How does a small helical protein grip a surface that mixes grease with charge? That is the problem posed by the target, a MEDS domain-containing protein from Thermococcaceae, where leucine, isoleucine and aromatic side chains lie among acidic and basic ones. Every structure and every effect on binding described here comes from computational prediction, and none has been measured.

Target sequence: MEQLEELFRVIDTVQPGESVLVKYHPSYAPEFLVLMLMEYGRKRNVPVIIDDNFDSLHVLQEHLRFWGIEEDFSNALVVKSGGRINVGNVIANVEFSSEPLVYIKKYKETMKKALAEINDSINIALGLERLFAFIHSPREYYLFITELQNMLGNTKRKAAYLMNTEVASTLEFNPLPELEYIASTVVEITPTPISAKVTFLKTPVRELLGREYEVSLEVMLDAFHGKGL

Starting binder, 82 residues: SKRPDIEFLQRLLQYALALTRSPRGRAGLERAIALSRQMLEIVDEAEATGEGDEERFERLRAEFFRVAEQALADVREWEATQ

The binder meets the target mainly through its first and third helices. Each mutant carries one substitution in the binder and is compared with the parent sequence, meaning the best design up to that point.

What does Arg21Thr do in the loop after the first helix? It is predicted to be helpful, and the mutant becomes the parent sequence. Neither the long, positive arginine nor the small, neutral threonine makes a lasting contact with the target, so the contacts do not explain the gain.

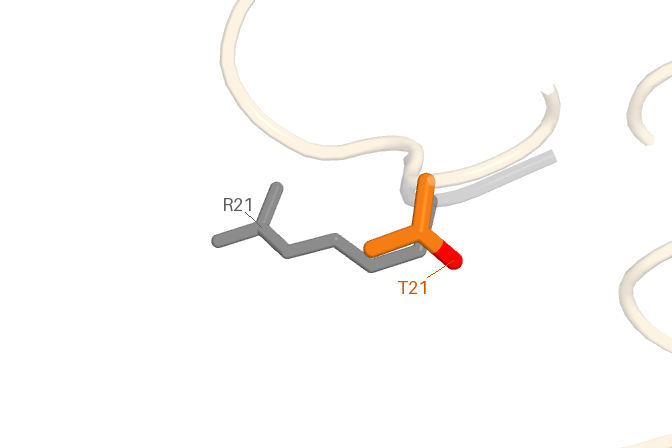
Arg21Thr, with no target residue near enough to draw; close-ups show the old side chain in gray, the new one in orange and target residues in blue. Each close-up shows one of several predicted models, with close polar atoms joined by dashes; some don't hold up in repeat predictions, and the text doesn't count them.

How does Glu69Gln, in the third helix, fare? This substitution is predicted to be helpful and joins Thr21 in the parent sequence. The glutamate hydrogen-bonds to the target's His225 but sits near the like charge of Asp222. Glutamine still rests on the target's Leu221 and hydrogen-bonds to Asp222 instead of His225. A neutral amide of similar size probably turns a repulsive neighbor into a partner.

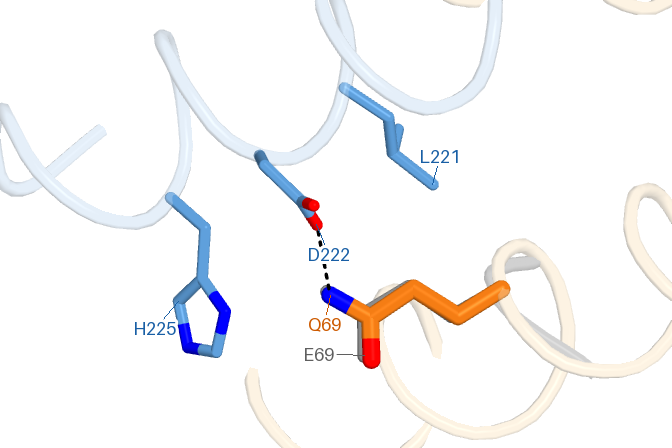
Glu69Gln with the target's Leu221, Asp222 and His225.

What follows from Arg76Glu, farther along that helix? The charge reversal is predicted to be harmful, so arginine stays. It forms salt bridges with the target's Glu214 and Glu218 and leans on Ile194. Glutamate keeps the Ile194 contact, loses both bridges and brings negative charge close to Glu218. This acidic patch appears to favor a positive partner.

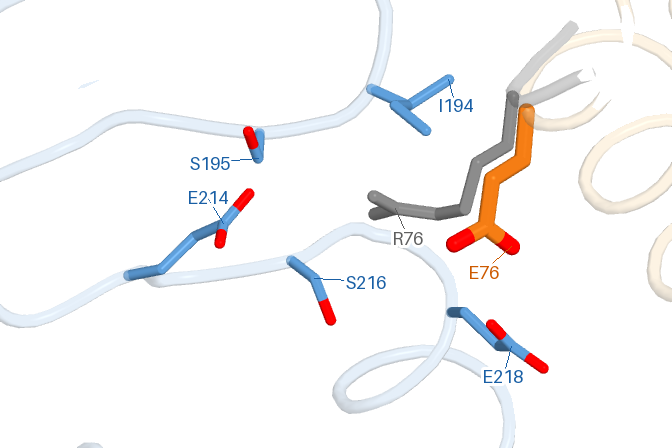
Arg76Glu with the target's Ile194, Ser195, Glu214, Ser216 and Glu218.

What is the effect of Phe8His in the first helix? It is predicted to be very harmful and is discarded. Phenylalanine lies against the target's Met36, Glu39 and Phe224, whereas histidine reaches only Phe224. The binder's Asp5 also loses its salt bridge to the target's Lys43. The smaller, more polar ring probably covers this largely nonpolar patch less well.

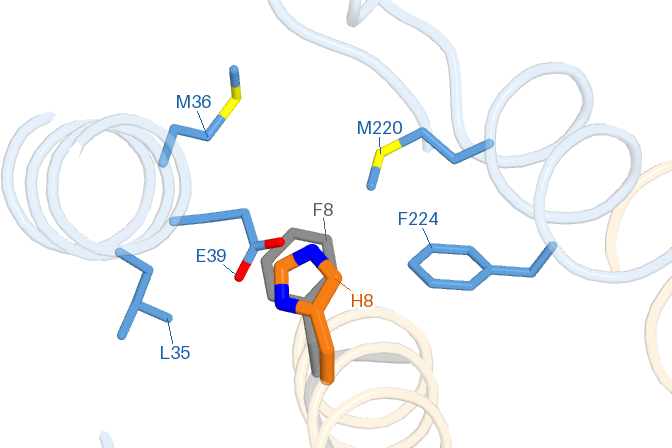
Phe8His with the target's Leu35, Met36, Glu39, Met220 and Phe224.

How does Ala68Leu work out in the third helix? It is predicted to be very harmful, and alanine is retained. The alanine's methyl group touches the target's Leu221. With leucine, the complex cannot be modelled reliably, so there are no new contacts to read. One possibility is that the gap has no room for a larger side chain.

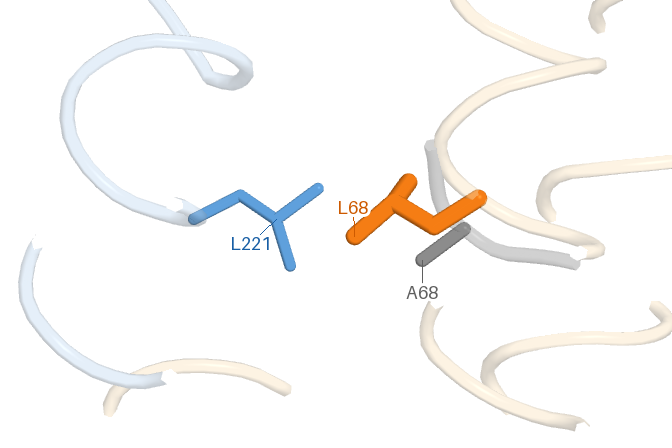
Ala68Leu with the target's Leu221.

What happens with Lys2Asn, at the start of the first helix? The substitution is predicted to be harmful, and the parent sequence stands. Lysine lies against the target's last residue, Leu229, and hydrogen-bonds to its backbone. Asparagine keeps the touch but loses the bond, perhaps because it lacks lysine's reach.

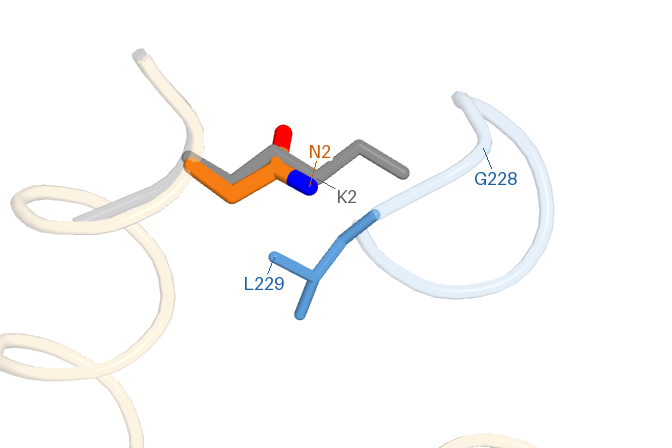
Lys2Asn with the target's Gly228 and Leu229.

What does Ala68Val do at the position facing the target's Leu221? Valine is predicted to be very harmful and is not kept. It touches Leu221 as alanine does, but the binder's neighboring Gln69 loses both its contact with that leucine and its hydrogen bond to the target's Asp222. Taken with the leucine mutant, this suggests that extra bulk here disturbs a close fit between helices.

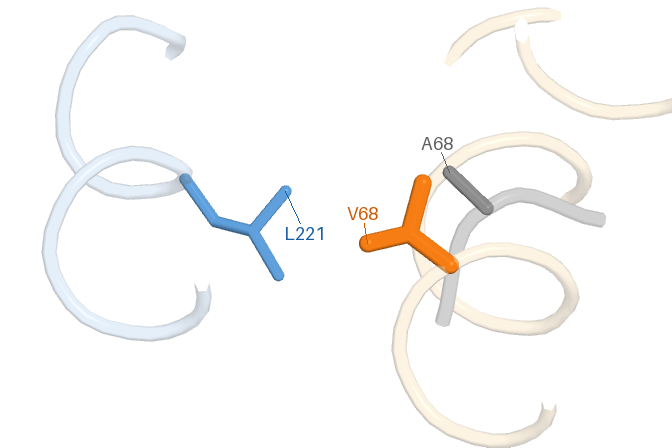
Ala68Val with the target's Leu221.

How does the third helix respond to Phe65Leu? This mutant is dropped, since the change is predicted to be very harmful. The phenylalanine ring spans the target's Leu221, Phe224, His225 and Leu229, and leucine retains only Phe224. The binder's Lys2 makes new hydrogen bonds to the target's backbone, but Phe8 loses touch with the target's Phe224. A broad ring seems necessary to cover this surface.

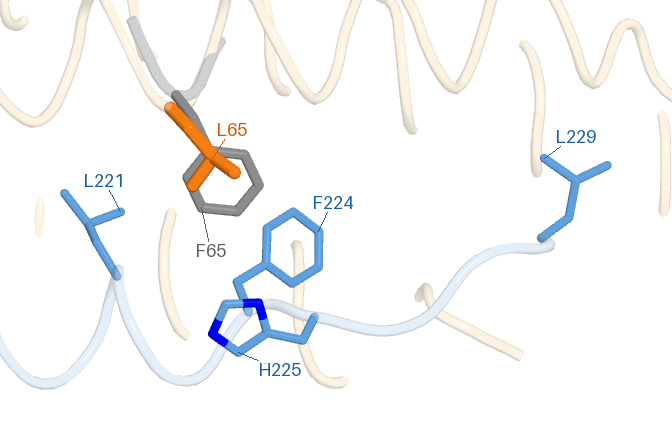
Phe65Leu with the target's Leu221, Phe224, His225 and Leu229.

What comes of Arg11Leu in the first helix? It is predicted to be very harmful, and arginine remains. Arginine rests on the target's Ile69 and forms a salt bridge with Glu71. The mutant yields no trustworthy model of the complex. Leucine could offer a nonpolar surface but cannot pair with a carboxylate, which may account for the loss.

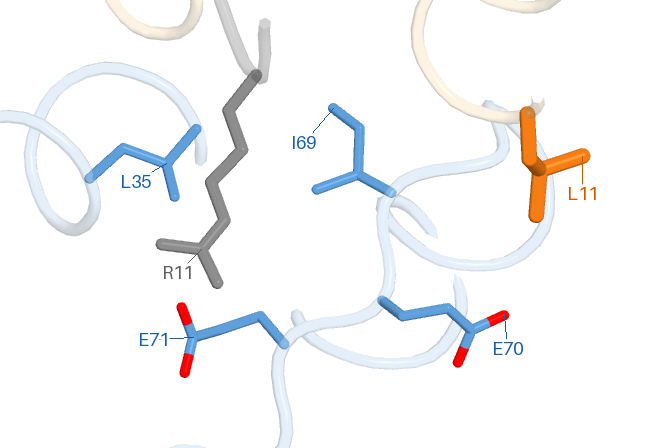
Arg11Leu, laid onto the parent's pose, with the target's Leu35, Ile69, Glu70 and Glu71.

How does Leu9Phe, in the same helix, compare with the parent sequence? The larger side chain is predicted to be very harmful and is set aside. Leucine nestles against the target's Leu221 and Phe224. Phenylalanine keeps both and adds Met220, while the binder's Lys2 no longer lies against the target's Leu229. The contacts give no clear cause, though the rigid ring may crowd the interface.

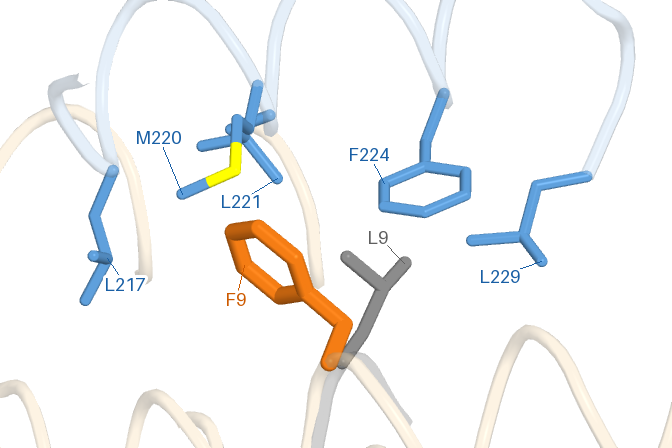
Leu9Phe with the target's Leu217, Met220, Leu221, Phe224 and Leu229.

What does Arg76Asn do opposite the target's acidic patch? It is predicted to be very harmful, so position 76 is left alone. Asparagine touches the target's Ile194 but forms neither of arginine's salt bridges to Glu214 and Glu218. This neutral residue fares even worse than glutamate, so repulsion cannot be the whole story. The likelier common cause is the loss of a long, positive side chain.

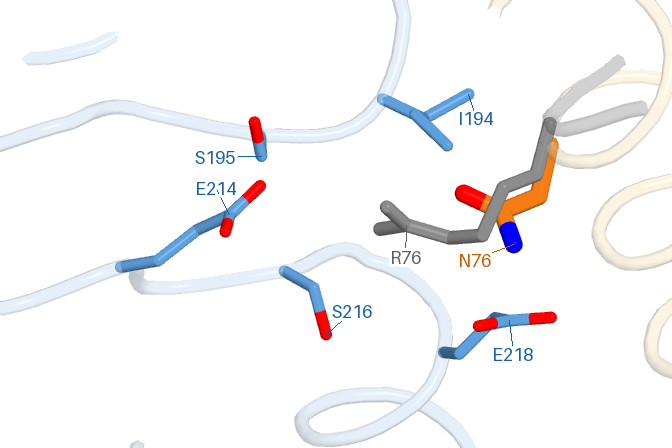
Arg76Asn with the target's Ile194, Ser195, Glu214, Ser216 and Glu218.

What is the outcome of Val75Leu, late in the third helix? One added carbon is predicted to be very harmful, and valine stays. Both residues touch the target's Ile194. In the mutant, however, the binder's Leu72 loses that same isoleucine and Thr20 loses the target's Pro193. The longer side chain may be nudging this target loop away from them.

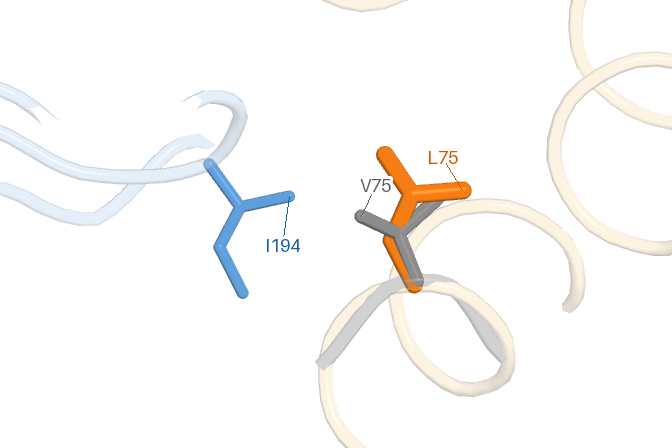
Val75Leu with the target's Ile194.

How does Asp5Glu fare near the start of the first helix? It is predicted to be very harmful and is not adopted. Aspartate forms salt bridges with the target's Arg42 and Lys43 and touches Phe224 and Leu229. Glutamate keeps all of these and even avoids the like charge of the target's Glu39, so its own contacts do not explain the result. Small shifts elsewhere, including the binder's Phe8 moving from the target's Met36 to Leu35, hint that the added length alters how the helix sits.

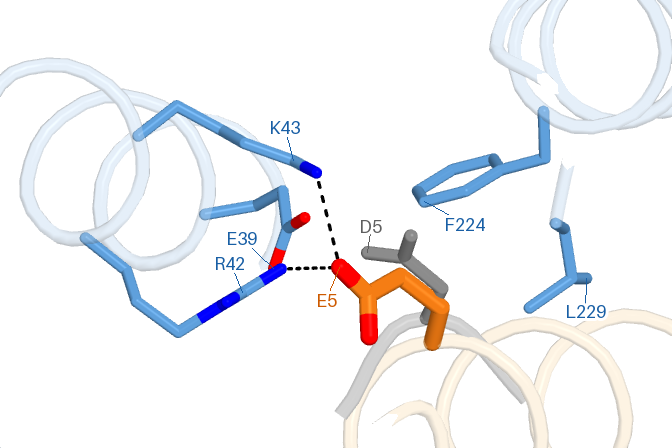
Asp5Glu with the target's Glu39, Arg42, Lys43, Phe224 and Leu229.

What about Asp5Leu at the same position? Leucine is predicted to be very harmful, and the mutant is discarded. No dependable arrangement of the two proteins emerges. A hydrocarbon cannot replace aspartate's salt bridges to the target's Arg42 and Lys43, although the glutamate mutant suggests that shape matters along with charge.

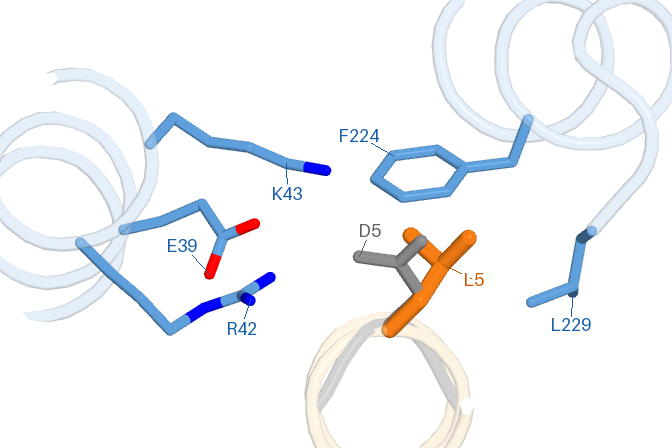
Asp5Leu, laid onto the parent's pose, with the target's Glu39, Arg42, Lys43, Phe224 and Leu229.

What does Leu72Phe bring to the third helix? This substitution is predicted to be very harmful, leaving the parent sequence unchanged. Leucine sits against the target's Ile194, Leu217 and Glu218, and phenylalanine adds Leu221. One helical turn away, though, the binder's Arg76 loses its salt bridge to the target's Glu214. The ring may gain its nonpolar contact at the expense of that charge pair.

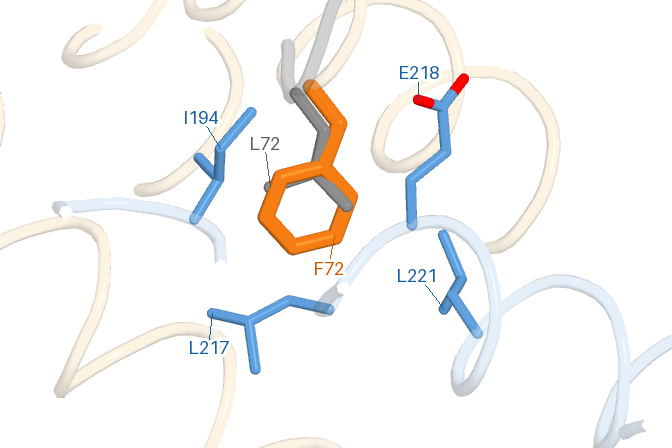
Leu72Phe with the target's Ile194, Leu217, Glu218 and Leu221.

How does Asp5Asn perform beside the target's basic pair? The amide is predicted to be very harmful, and aspartate is kept. Asparagine still touches the target's Phe224 and Leu229, but a hydrogen bond to Arg42 replaces the salt bridges to Arg42 and Lys43. Glutamate preserves the charge and asparagine the size, while leucine offers neither the charge nor the polarity, so the position appears to need a short carboxylate.

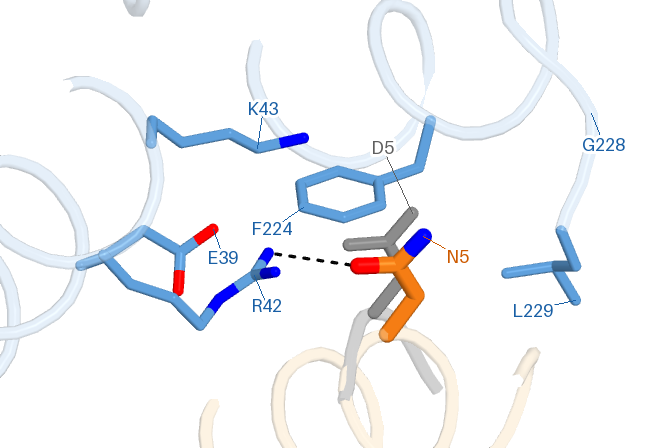
Asp5Asn with the target's Glu39, Arg42, Lys43, Phe224, Gly228 and Leu229.

What does Pro4Ala do early in the first helix? It is predicted to be harmless, but with no clear gain it is not carried forward. Alanine touches the target's Arg42 just as proline does, which suggests that this contact does not depend on the proline ring.

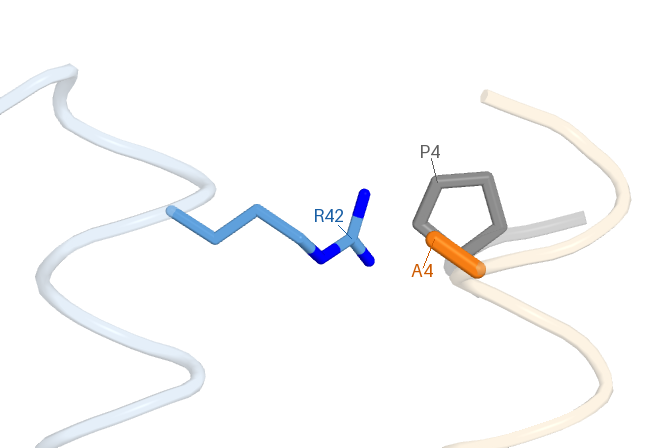
Pro4Ala with the target's Arg42.

The best design overall is Arg21Thr/Glu69Gln. It has a confidently modelled interface and is predicted to be a large improvement on the starting binder.

Final sequence: SKRPDIEFLQRLLQYALALTTSPRGRAGLERAIALSRQMLEIVDEAEATGEGDEERFERLRAEFFRVAQQALADVREWEATQ

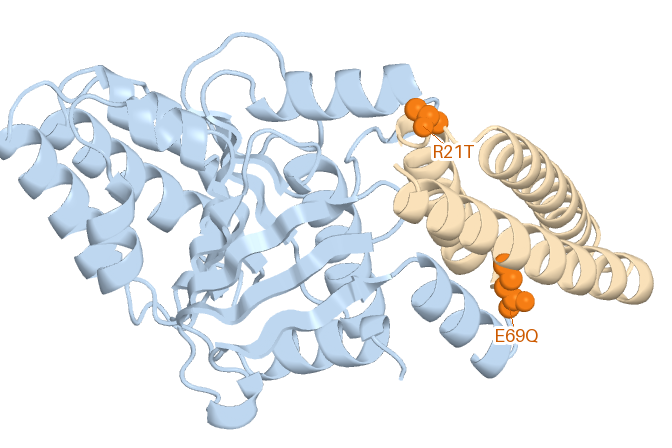
The final complex, with the target in pale blue, the binder in pale orange and the substituted side chains as orange spheres.

For this target, the predictions favor a closely fitted nonpolar core on the helix bearing its Leu217, Leu221 and Phe224. In the binder, that means phenylalanine at 8 and 65, leucine at 9 and 72, alanine at 68, and valine at 75 against the target's Ile194. The binder's Leu12, Tyr15 and Phe64 also touch the target in the model, but their importance is untested.

Around that core, the predictions favor matched polar partners: aspartate at 5 for the target's Arg42 and Lys43, arginine at 11 for Glu71, arginine at 76 for Glu214 and Glu218, glutamine at 69 for Asp222, and lysine at 2 for the backbone of Leu229. Threonine is preferred to arginine at 21, and position 4 accepts proline or alanine. They argue against shrinking the aromatic rings, removing salt bridges, lengthening the binder's Asp5, placing acids opposite the target's Glu218 or Asp222, and enlarging the nonpolar side chains at 9, 68, 72 or 75, even where the extra bulk adds a contact.